The target was a bacterial glycosyl transferase.

Target sequence: MPLTFTPCVLIPCYNHGAMMARVLARLQPFNLPCIVVDDGSDETTRQRLAQLAAQEPNLTLIRLPENAGKGAAVIRGLQAASDAGFTHAVQVDADGQHAIEDIPKLLKLAQENPAALISGQPIYDDSIPRSRLYGRWITHVWVWIETLSFQLKDSMCGFRVYPVAPVLQLAQRVTLGKRMDFDTEVMVRLYWQGNTSYFVPTRVTYPLDGLSHFDALKDNCRISLMHTRLFFGMLPRIPSLLFRPLVAALGAPAGS

Starting nanobody, numbered sequentially along the chain: EVQLQASGGGLVQPGGSLRLSCAASGITFKKYFMSWYRQAPGKQREVVATITSSGYANYQDSVEGRFTISRDMAKNTVYLQMNSLKPEDTAVYFCNALFLSDSTERYWGQGTQVTVSS

In silico complex, binder last:
Amino acid sequence: MPLTFTPCVLIPCYNHGAMMARVLARLQPFNLPCIVVDDGSDETTRQRLAQLAAQEPNLTLIRLPENAGKGAAVIRGLQAASDAGFTHAVQVDADGQHAIEDIPKLLKLAQENPAALISGQPIYDDSIPRSRLYGRWITHVWVWIETLSFQLKDSMCGFRVYPVAPVLQLAQRVTLGKRMDFDTEVMVRLYWQGNTSYFVPTRVTYPLDGLSHFDALKDNCRISLMHTRLFFGMLPRIPSLLFRPLVAALGAPAGS
Amino acid sequence: EVQLQASGGGLVQPGGSLRLSCAASGITFKKYFMSWYRQAPGKQREVVATITSSGYANYQDSVEGRFTISRDMAKNTVYLQMNSLKPEDTAVYFCNALFLSDSTERYWGQGTQVTVSS
């Protein structure tokens, strides 16, 4: 017997302790349980998060012993969500970039489509560097190649609702990227196994504190290796990917 | 020495009501997620309802609308109000306390029998 739609908030955090209090304050009107995963932050952040967890009855704090990457933190948080009986997790990044006022829109789609991944589709203001905009476009193109579809409009937004069980089942079968590559890889692999994605346009602001954890050499290498794995993983799936729109149009999803 | 003592079970006719109680000691009650599970004869134990430290509740589909989970922070007690009982609800009911941290802590109470029959 499955539990009813039961969402929580999941916040992976690395060295964003100063912003976390502000993010949690913006989340308070939604009255949702919160799981914060501290991905091996520095001592100042560790102490700030511990103080916040002591103050907030809705907040669960989980610490990783060392920085293992955003994907590892998300997976650990999804396991905690599953243990507590949550069916869905709204990921909100600790950097304050996302318009979390859009959470009700994301949750409505997730409730209507419980097996789907619901993702924000970023609308950036002028604060974002141009090189990051161009890099995002390159990733969009690769994802469309890897899925033989334009359906996945954005794979890099961290503001999304995960269906907890499908993602954890996927994580048991494959080793997902543990860092910045996680967001794209999990979406593509969910798509391959029939868990489609829906998108909600949402505004994104470049980080207010200027803190960035992107290492251009290592992260681009990880992203390139991820696309290599996904490209070769796509090849044996070509027949099913090409016929997916036909199967959906014939109304056979109840039989798949 | 964590102890979860469940009570309130019994025999009731279909359509009747029962209120289960689970008193907790040896834990910082307000930090724990509380749950009720049940195990029918010959079946696996299943989750019935959960409630977070802040009072956010969720329910199994088959009991939604009939059962209500609640907690009393002053008495360190979690409750399960079971209304419109059906024979299918016959089971041993267990309370459970879960603390999510670096290492997960989970504790089980002794069961209390609920029997729904005419």

All structures and binding effects described here were predicted by computation, and none was measured.

The first mutant, T52W/R106H, had lower predicted affinity than the starting nanobody, which remained the incumbent. T52 in CDR2 had rested against target P33 and F86, while R106 in CDR3 had hydrogen-bonded to the backbone of target D83. The mutant could not be placed reliably, but tryptophan may have been too bulky, or histidine too short.

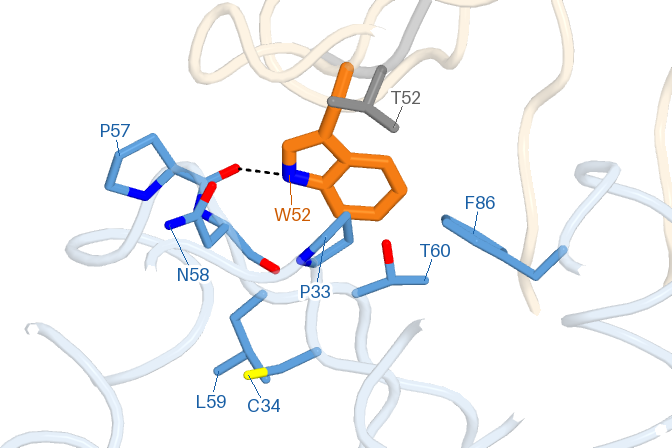
T52W near target P33, T60 and F86, with the old side chain gray, the new one orange and target residues blue. In every panel, a dashed line is a polar contact in that particular model; the discussion ignores those that don't recur across predictions.

S54L/S101Y was also expected to hurt. S54 in CDR2 had touched target P57 and hydrogen-bonded to target N58, and the backbone of S101 in CDR3 had bonded to target R76. Both changes put large side chains where serine had fitted, although without a dependable model of the complex, crowding was only a guess.

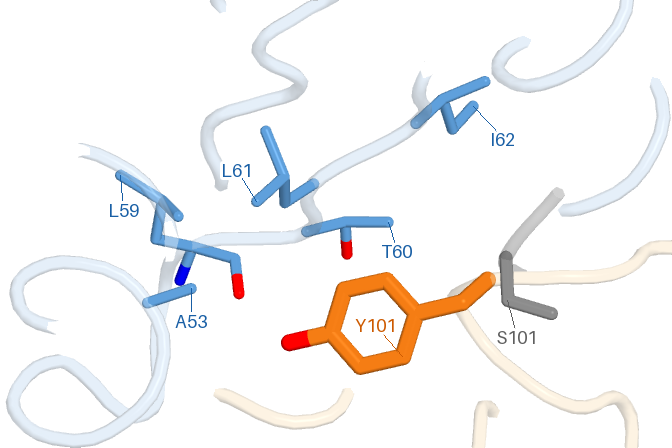
S101Y laid onto the incumbent's pose, beside target T60, L61 and I62.

With S53Q/T104S, predicted affinity increased, and this mutant became the incumbent. In CDR2, S53 had hydrogen-bonded to the backbone of target P57, whereas the longer glutamine reached target T60. CDR3 position 104 only grazed the target before and after. Elsewhere, binder Y56 gained packing against target F86, and binder D61 bonded to the backbone of target T4. Neither change was tested alone.

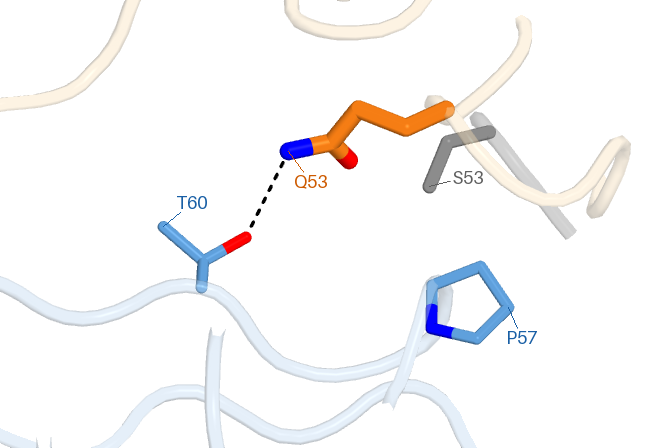
S53Q with target P57 and T60.

F33E/S101A sharply decreased predicted affinity. F33 in CDR1 had lain against target A84 and F86, a nonpolar patch where burying a carboxylate would probably be costly. S101 had bonded to target R76 through its backbone, which alanine could in principle still do. No reliable complex emerged to help separate the two effects.

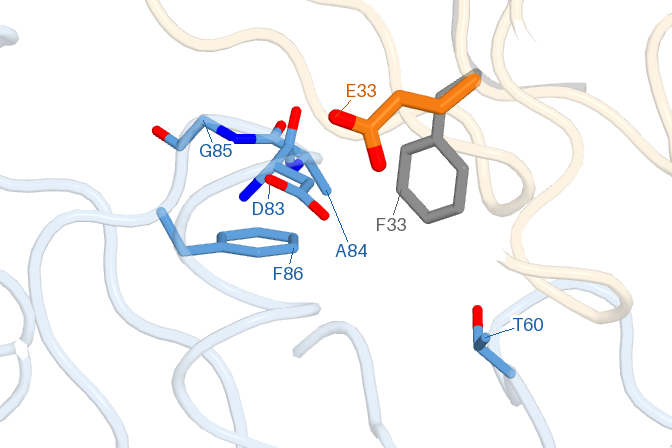
F33E laid onto the incumbent's pose, near target D83, A84 and F86.

F33S/Q53W was expected to hurt badly. Serine removed the ring that had covered target A84 and F86, and tryptophan replaced the amide that had bonded to target T60. The mutant's placement was uncertain, so lost packing, a lost bond and added bulk all remained possible causes.

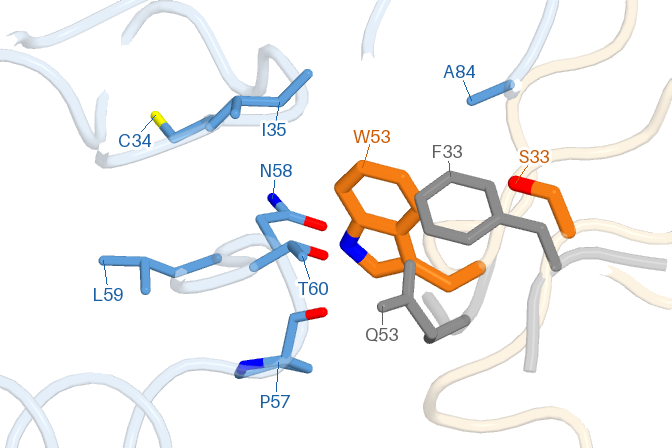
F33S and Q53W among target P57, L59, T60 and A84.

The single change L100G caused a large decrease in predicted affinity. This CDR3 leucine had packed against target T60 and A80, and no convincing binding geometry was found without it. Glycine offers no side chain to bury and makes a loop more flexible, which suggested that the leucine anchored CDR3.

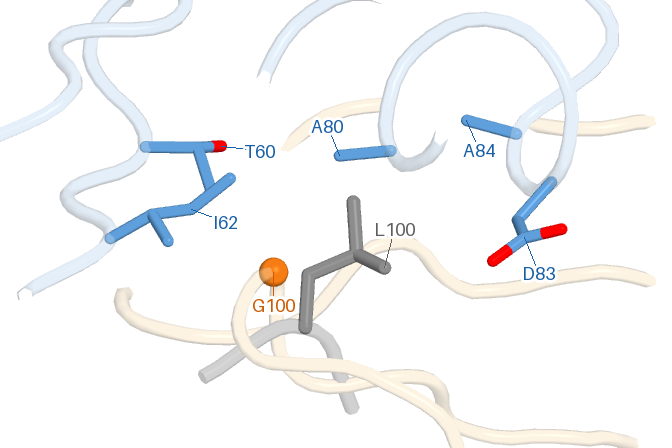
L100G with target T60, I62, A80 and A84.

D102V increased predicted affinity and was carried forward. In CDR3, the aspartate had hydrogen-bonded to the backbone of target R63, while the valine used its own backbone to bond to target R76. Binder S104 also gained a hydrogen bond and packing with target D83. The benefit may have come from the loop settling against the target helix bearing R76 and D83.

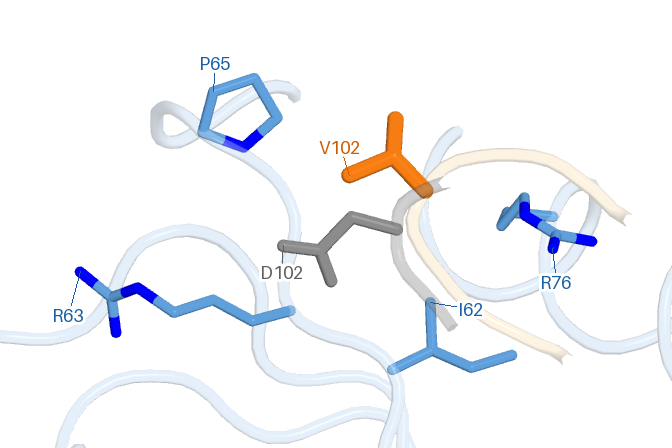
D102V with target I62, R63, P65 and R76.

R106K left predicted affinity essentially unchanged and was not kept. The arginine's hydrogen bond to the backbone of target D83 gave way to lysine packing against the same residue, and binder N58 gained a bond to target T6. Either long, positive side chain seemed acceptable beside this aspartate.

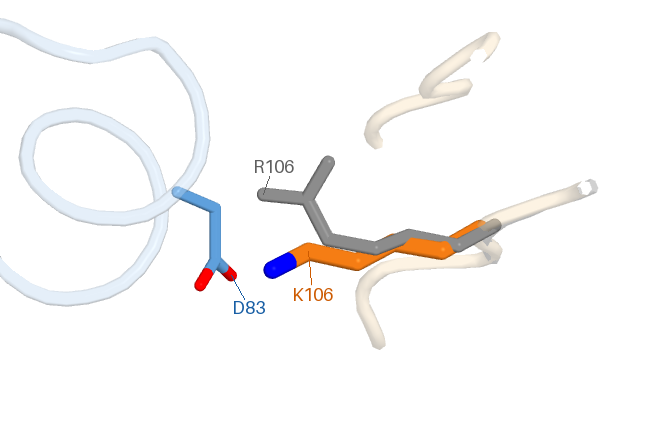
R106K beside target D83.

For S101M/V102P, predicted affinity fell steeply. Both original residues had bonded to target R76 through their backbones. Proline restricts backbone shape and might have bent the loop away, while methionine added bulk, but the modelled complex was too uncertain to confirm either idea.

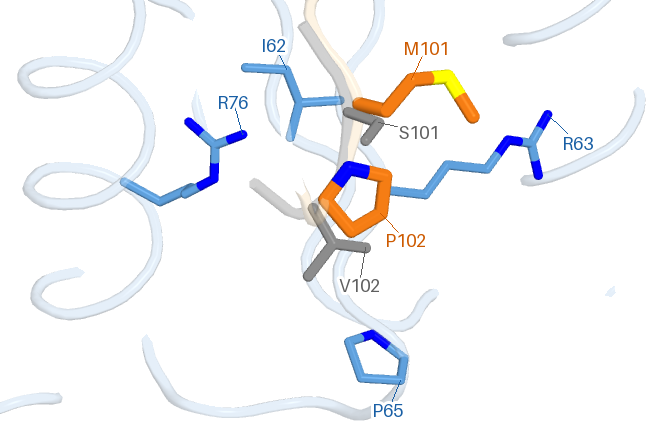
S101M and V102P with target I62, R63 and R76.

S54G/S103E was expected neither to help nor to hurt, and the incumbent stayed. Glycine gave up the serine's hydrogen bond and only brushed target P57 and N58. In CDR3, position 103 lost its backbone bond to target R76, and the glutamate found no lasting partner. Binder S104 lost its packing on target D83, but binder N58 gained a bond to target T6, perhaps in partial compensation.

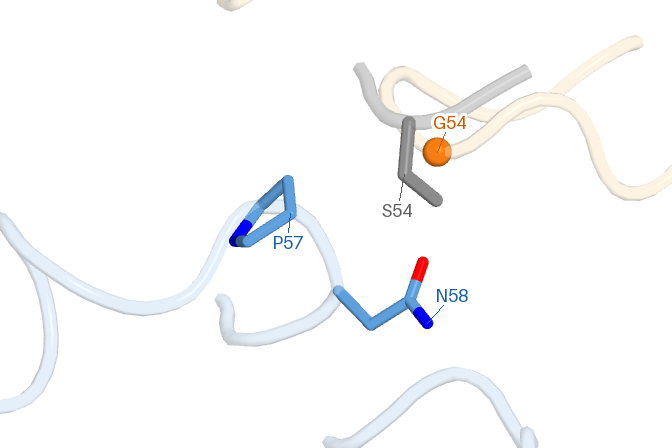
S54G with target P57 and N58.

F33Y/Y56I raised predicted affinity and became the incumbent. Y33 preserved the aromatic packing on target A84 and F86 and, now carrying a hydroxyl, added a hydrogen bond to target T60. In CDR2, Y56 had lain against target P33 and F86, whereas isoleucine fitted along target N31, L32 and P33. Binder L100 also gained contact with target A84. Together these gains apparently outweighed hydrogen bonds lost from binder N58 to target G85, and from binder Y59 and E64 to target T4.

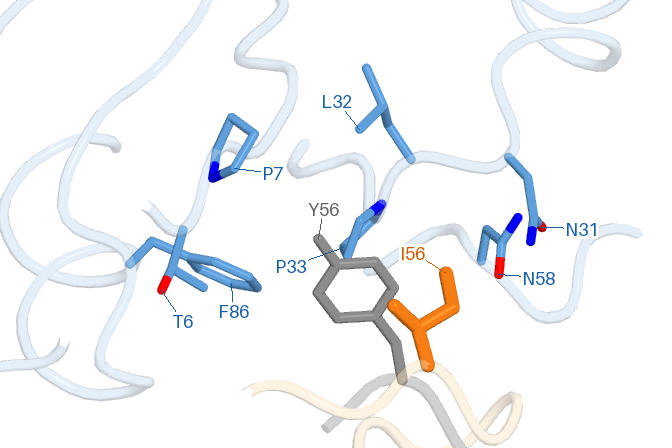
Y56I with target N31, L32, P33 and F86.

S54G/S101N was expected to help, and both changes were kept. This time G54 replaced the serine's contacts with a backbone-to-backbone hydrogen bond to target P57, possibly allowed by glycine's conformational freedom. S101 had by now been only skimming target I62, and N101 restored the backbone bond to target R76. Binder S104 gained packing on target D83, while binder L100 lost it on target A84. The differing results with S54G suggested that its partner change or the surrounding sequence mattered.

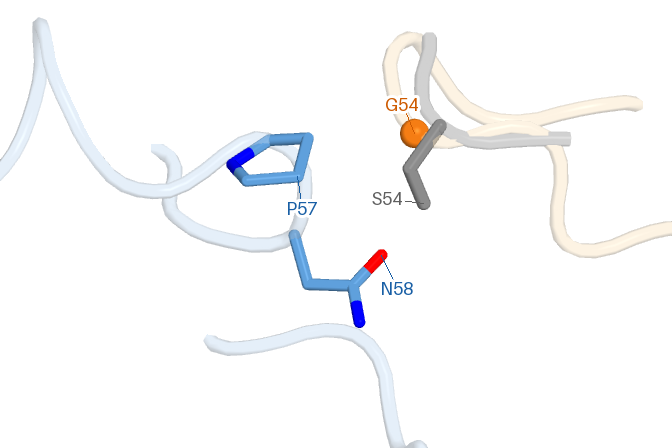
S54G beside target P57 and N58.

L98F/R106D greatly decreased predicted affinity. L98 in CDR3 had sat against target D83 and A84, and R106 had bonded to the backbone of that same aspartate. No trustworthy arrangement was obtained for the mutant. Phenylalanine may have overfilled the space, and binder D106 may have been repelled by target D83.

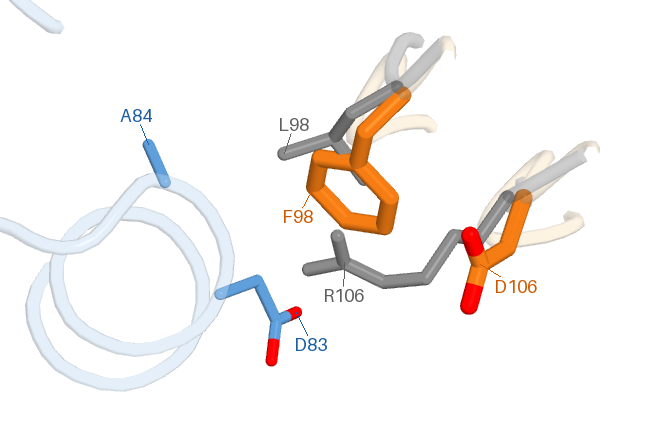
L98F and R106D laid onto the incumbent's pose, beside target D83 and A84.

Q53N/V102D was expected to hurt severely. Q53 had hydrogen-bonded to target T60 and the backbone of target L59, and the V102 backbone to target R76. Neither replacement held a stable contact, the nanobody shifted, and its framework V47 came away from target L3. Asparagine was plausibly too short, and V102D undid an earlier favorable change.

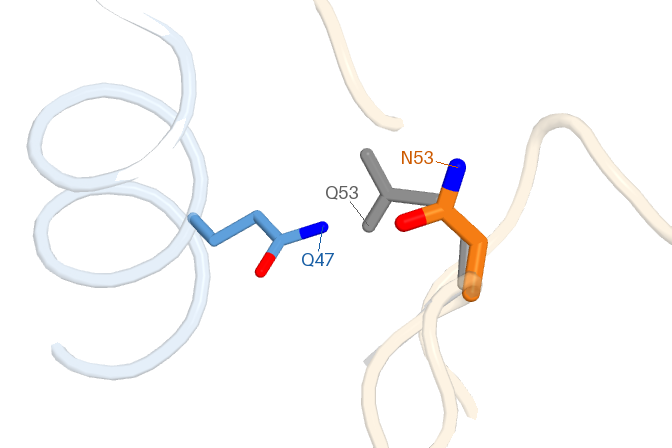
Q53N with target Q47, the old binder laid onto the new pose.

N101Y on its own decreased predicted affinity. The backbone bond to target R76 survived, but binder S104 no longer packed against target D83. The ring gained no evident contact and may have disturbed the neighboring part of the loop, in keeping with the earlier mutant containing S101Y.

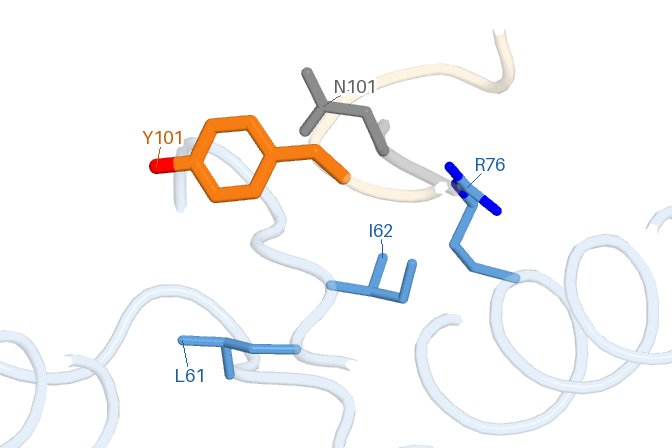
N101Y with target L61, I62 and R76.

After T52Y/S104D, predicted affinity dropped markedly. Y52 kept the threonine's contact with target P33 and added packing on target F86 and a bond to the backbone of target A84. D104 formed a salt bridge with target R76, but placed its negative charge beside target D83, which serine had hydrogen-bonded. Binder L100 gained contact with target I62, while binder Q53 lost its bond to target L59. Charge repulsion or a displaced CDR2 may have outweighed the added contacts.

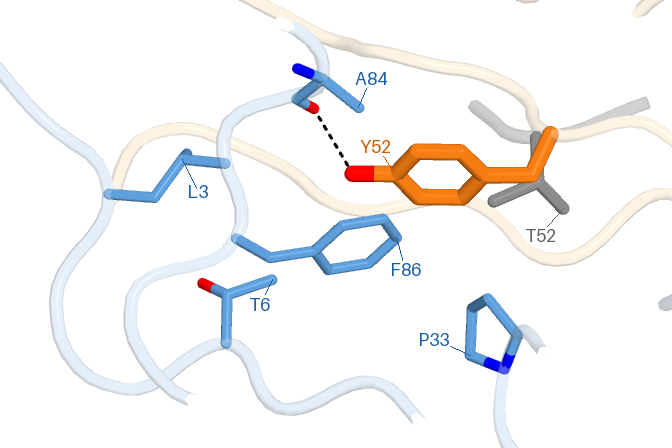
T52Y with target P33, A84 and F86.

The best design overall was the incumbent carrying F33Y/S53Q/S54G/Y56I/S101N/D102V/T104S. Its predicted affinity was far above that of the starting nanobody, and its interface was modelled with confidence.

Final sequence: EVQLQASGGGLVQPGGSLRLSCAASGITFKKYYMSWYRQAPGKQREVVATITQGGIANYQDSVEGRFTISRDMAKNTVYLQMNSLKPEDTAVYFCNALFLNVSSERYWGQGTQVTVSS

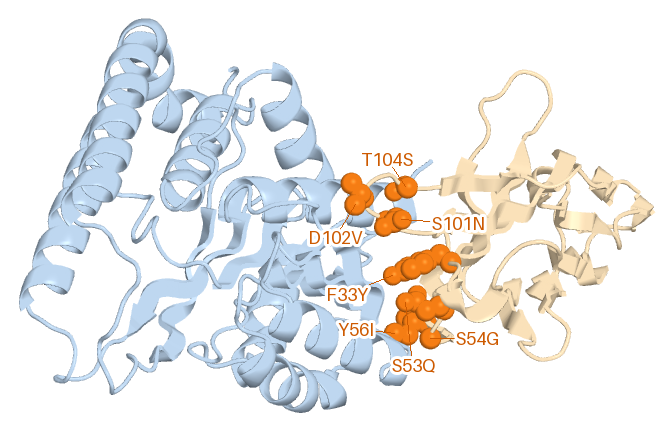
The whole final complex, with the target pale blue, the binder pale orange and side chains that differ from the start as orange spheres.

For this target, the predictions favored a nonpolar center on the binder: an aromatic residue at 33 against target A84 and F86, L98 against target D83 and A84, L100 against target T60 and A80, and T52 and I56 on target P33. Of these, only L100 was tested alone. Around that center they favored hydrogen bonds, from binder Y33 and Q53 to target T60, from Q53 and G54 to the backbones of target L59 and P57, and from the backbones of binder N101 and V102 to target R76. Beside target D83, the preferred binder had a small, neutral serine at 104 and arginine or lysine at 106. Framework contacts with target M1, L3 and T4 completed the modelled interface but were never varied.

Single changes argued against glycine at binder position 100, tyrosine at 101 and aspartate at 102. Paired changes suggested, less firmly, avoiding loss of the ring at 33, bulky residues at 52 to 54 or at 98, a shorter amide at 53, proline at 102, and acidic side chains facing target D83.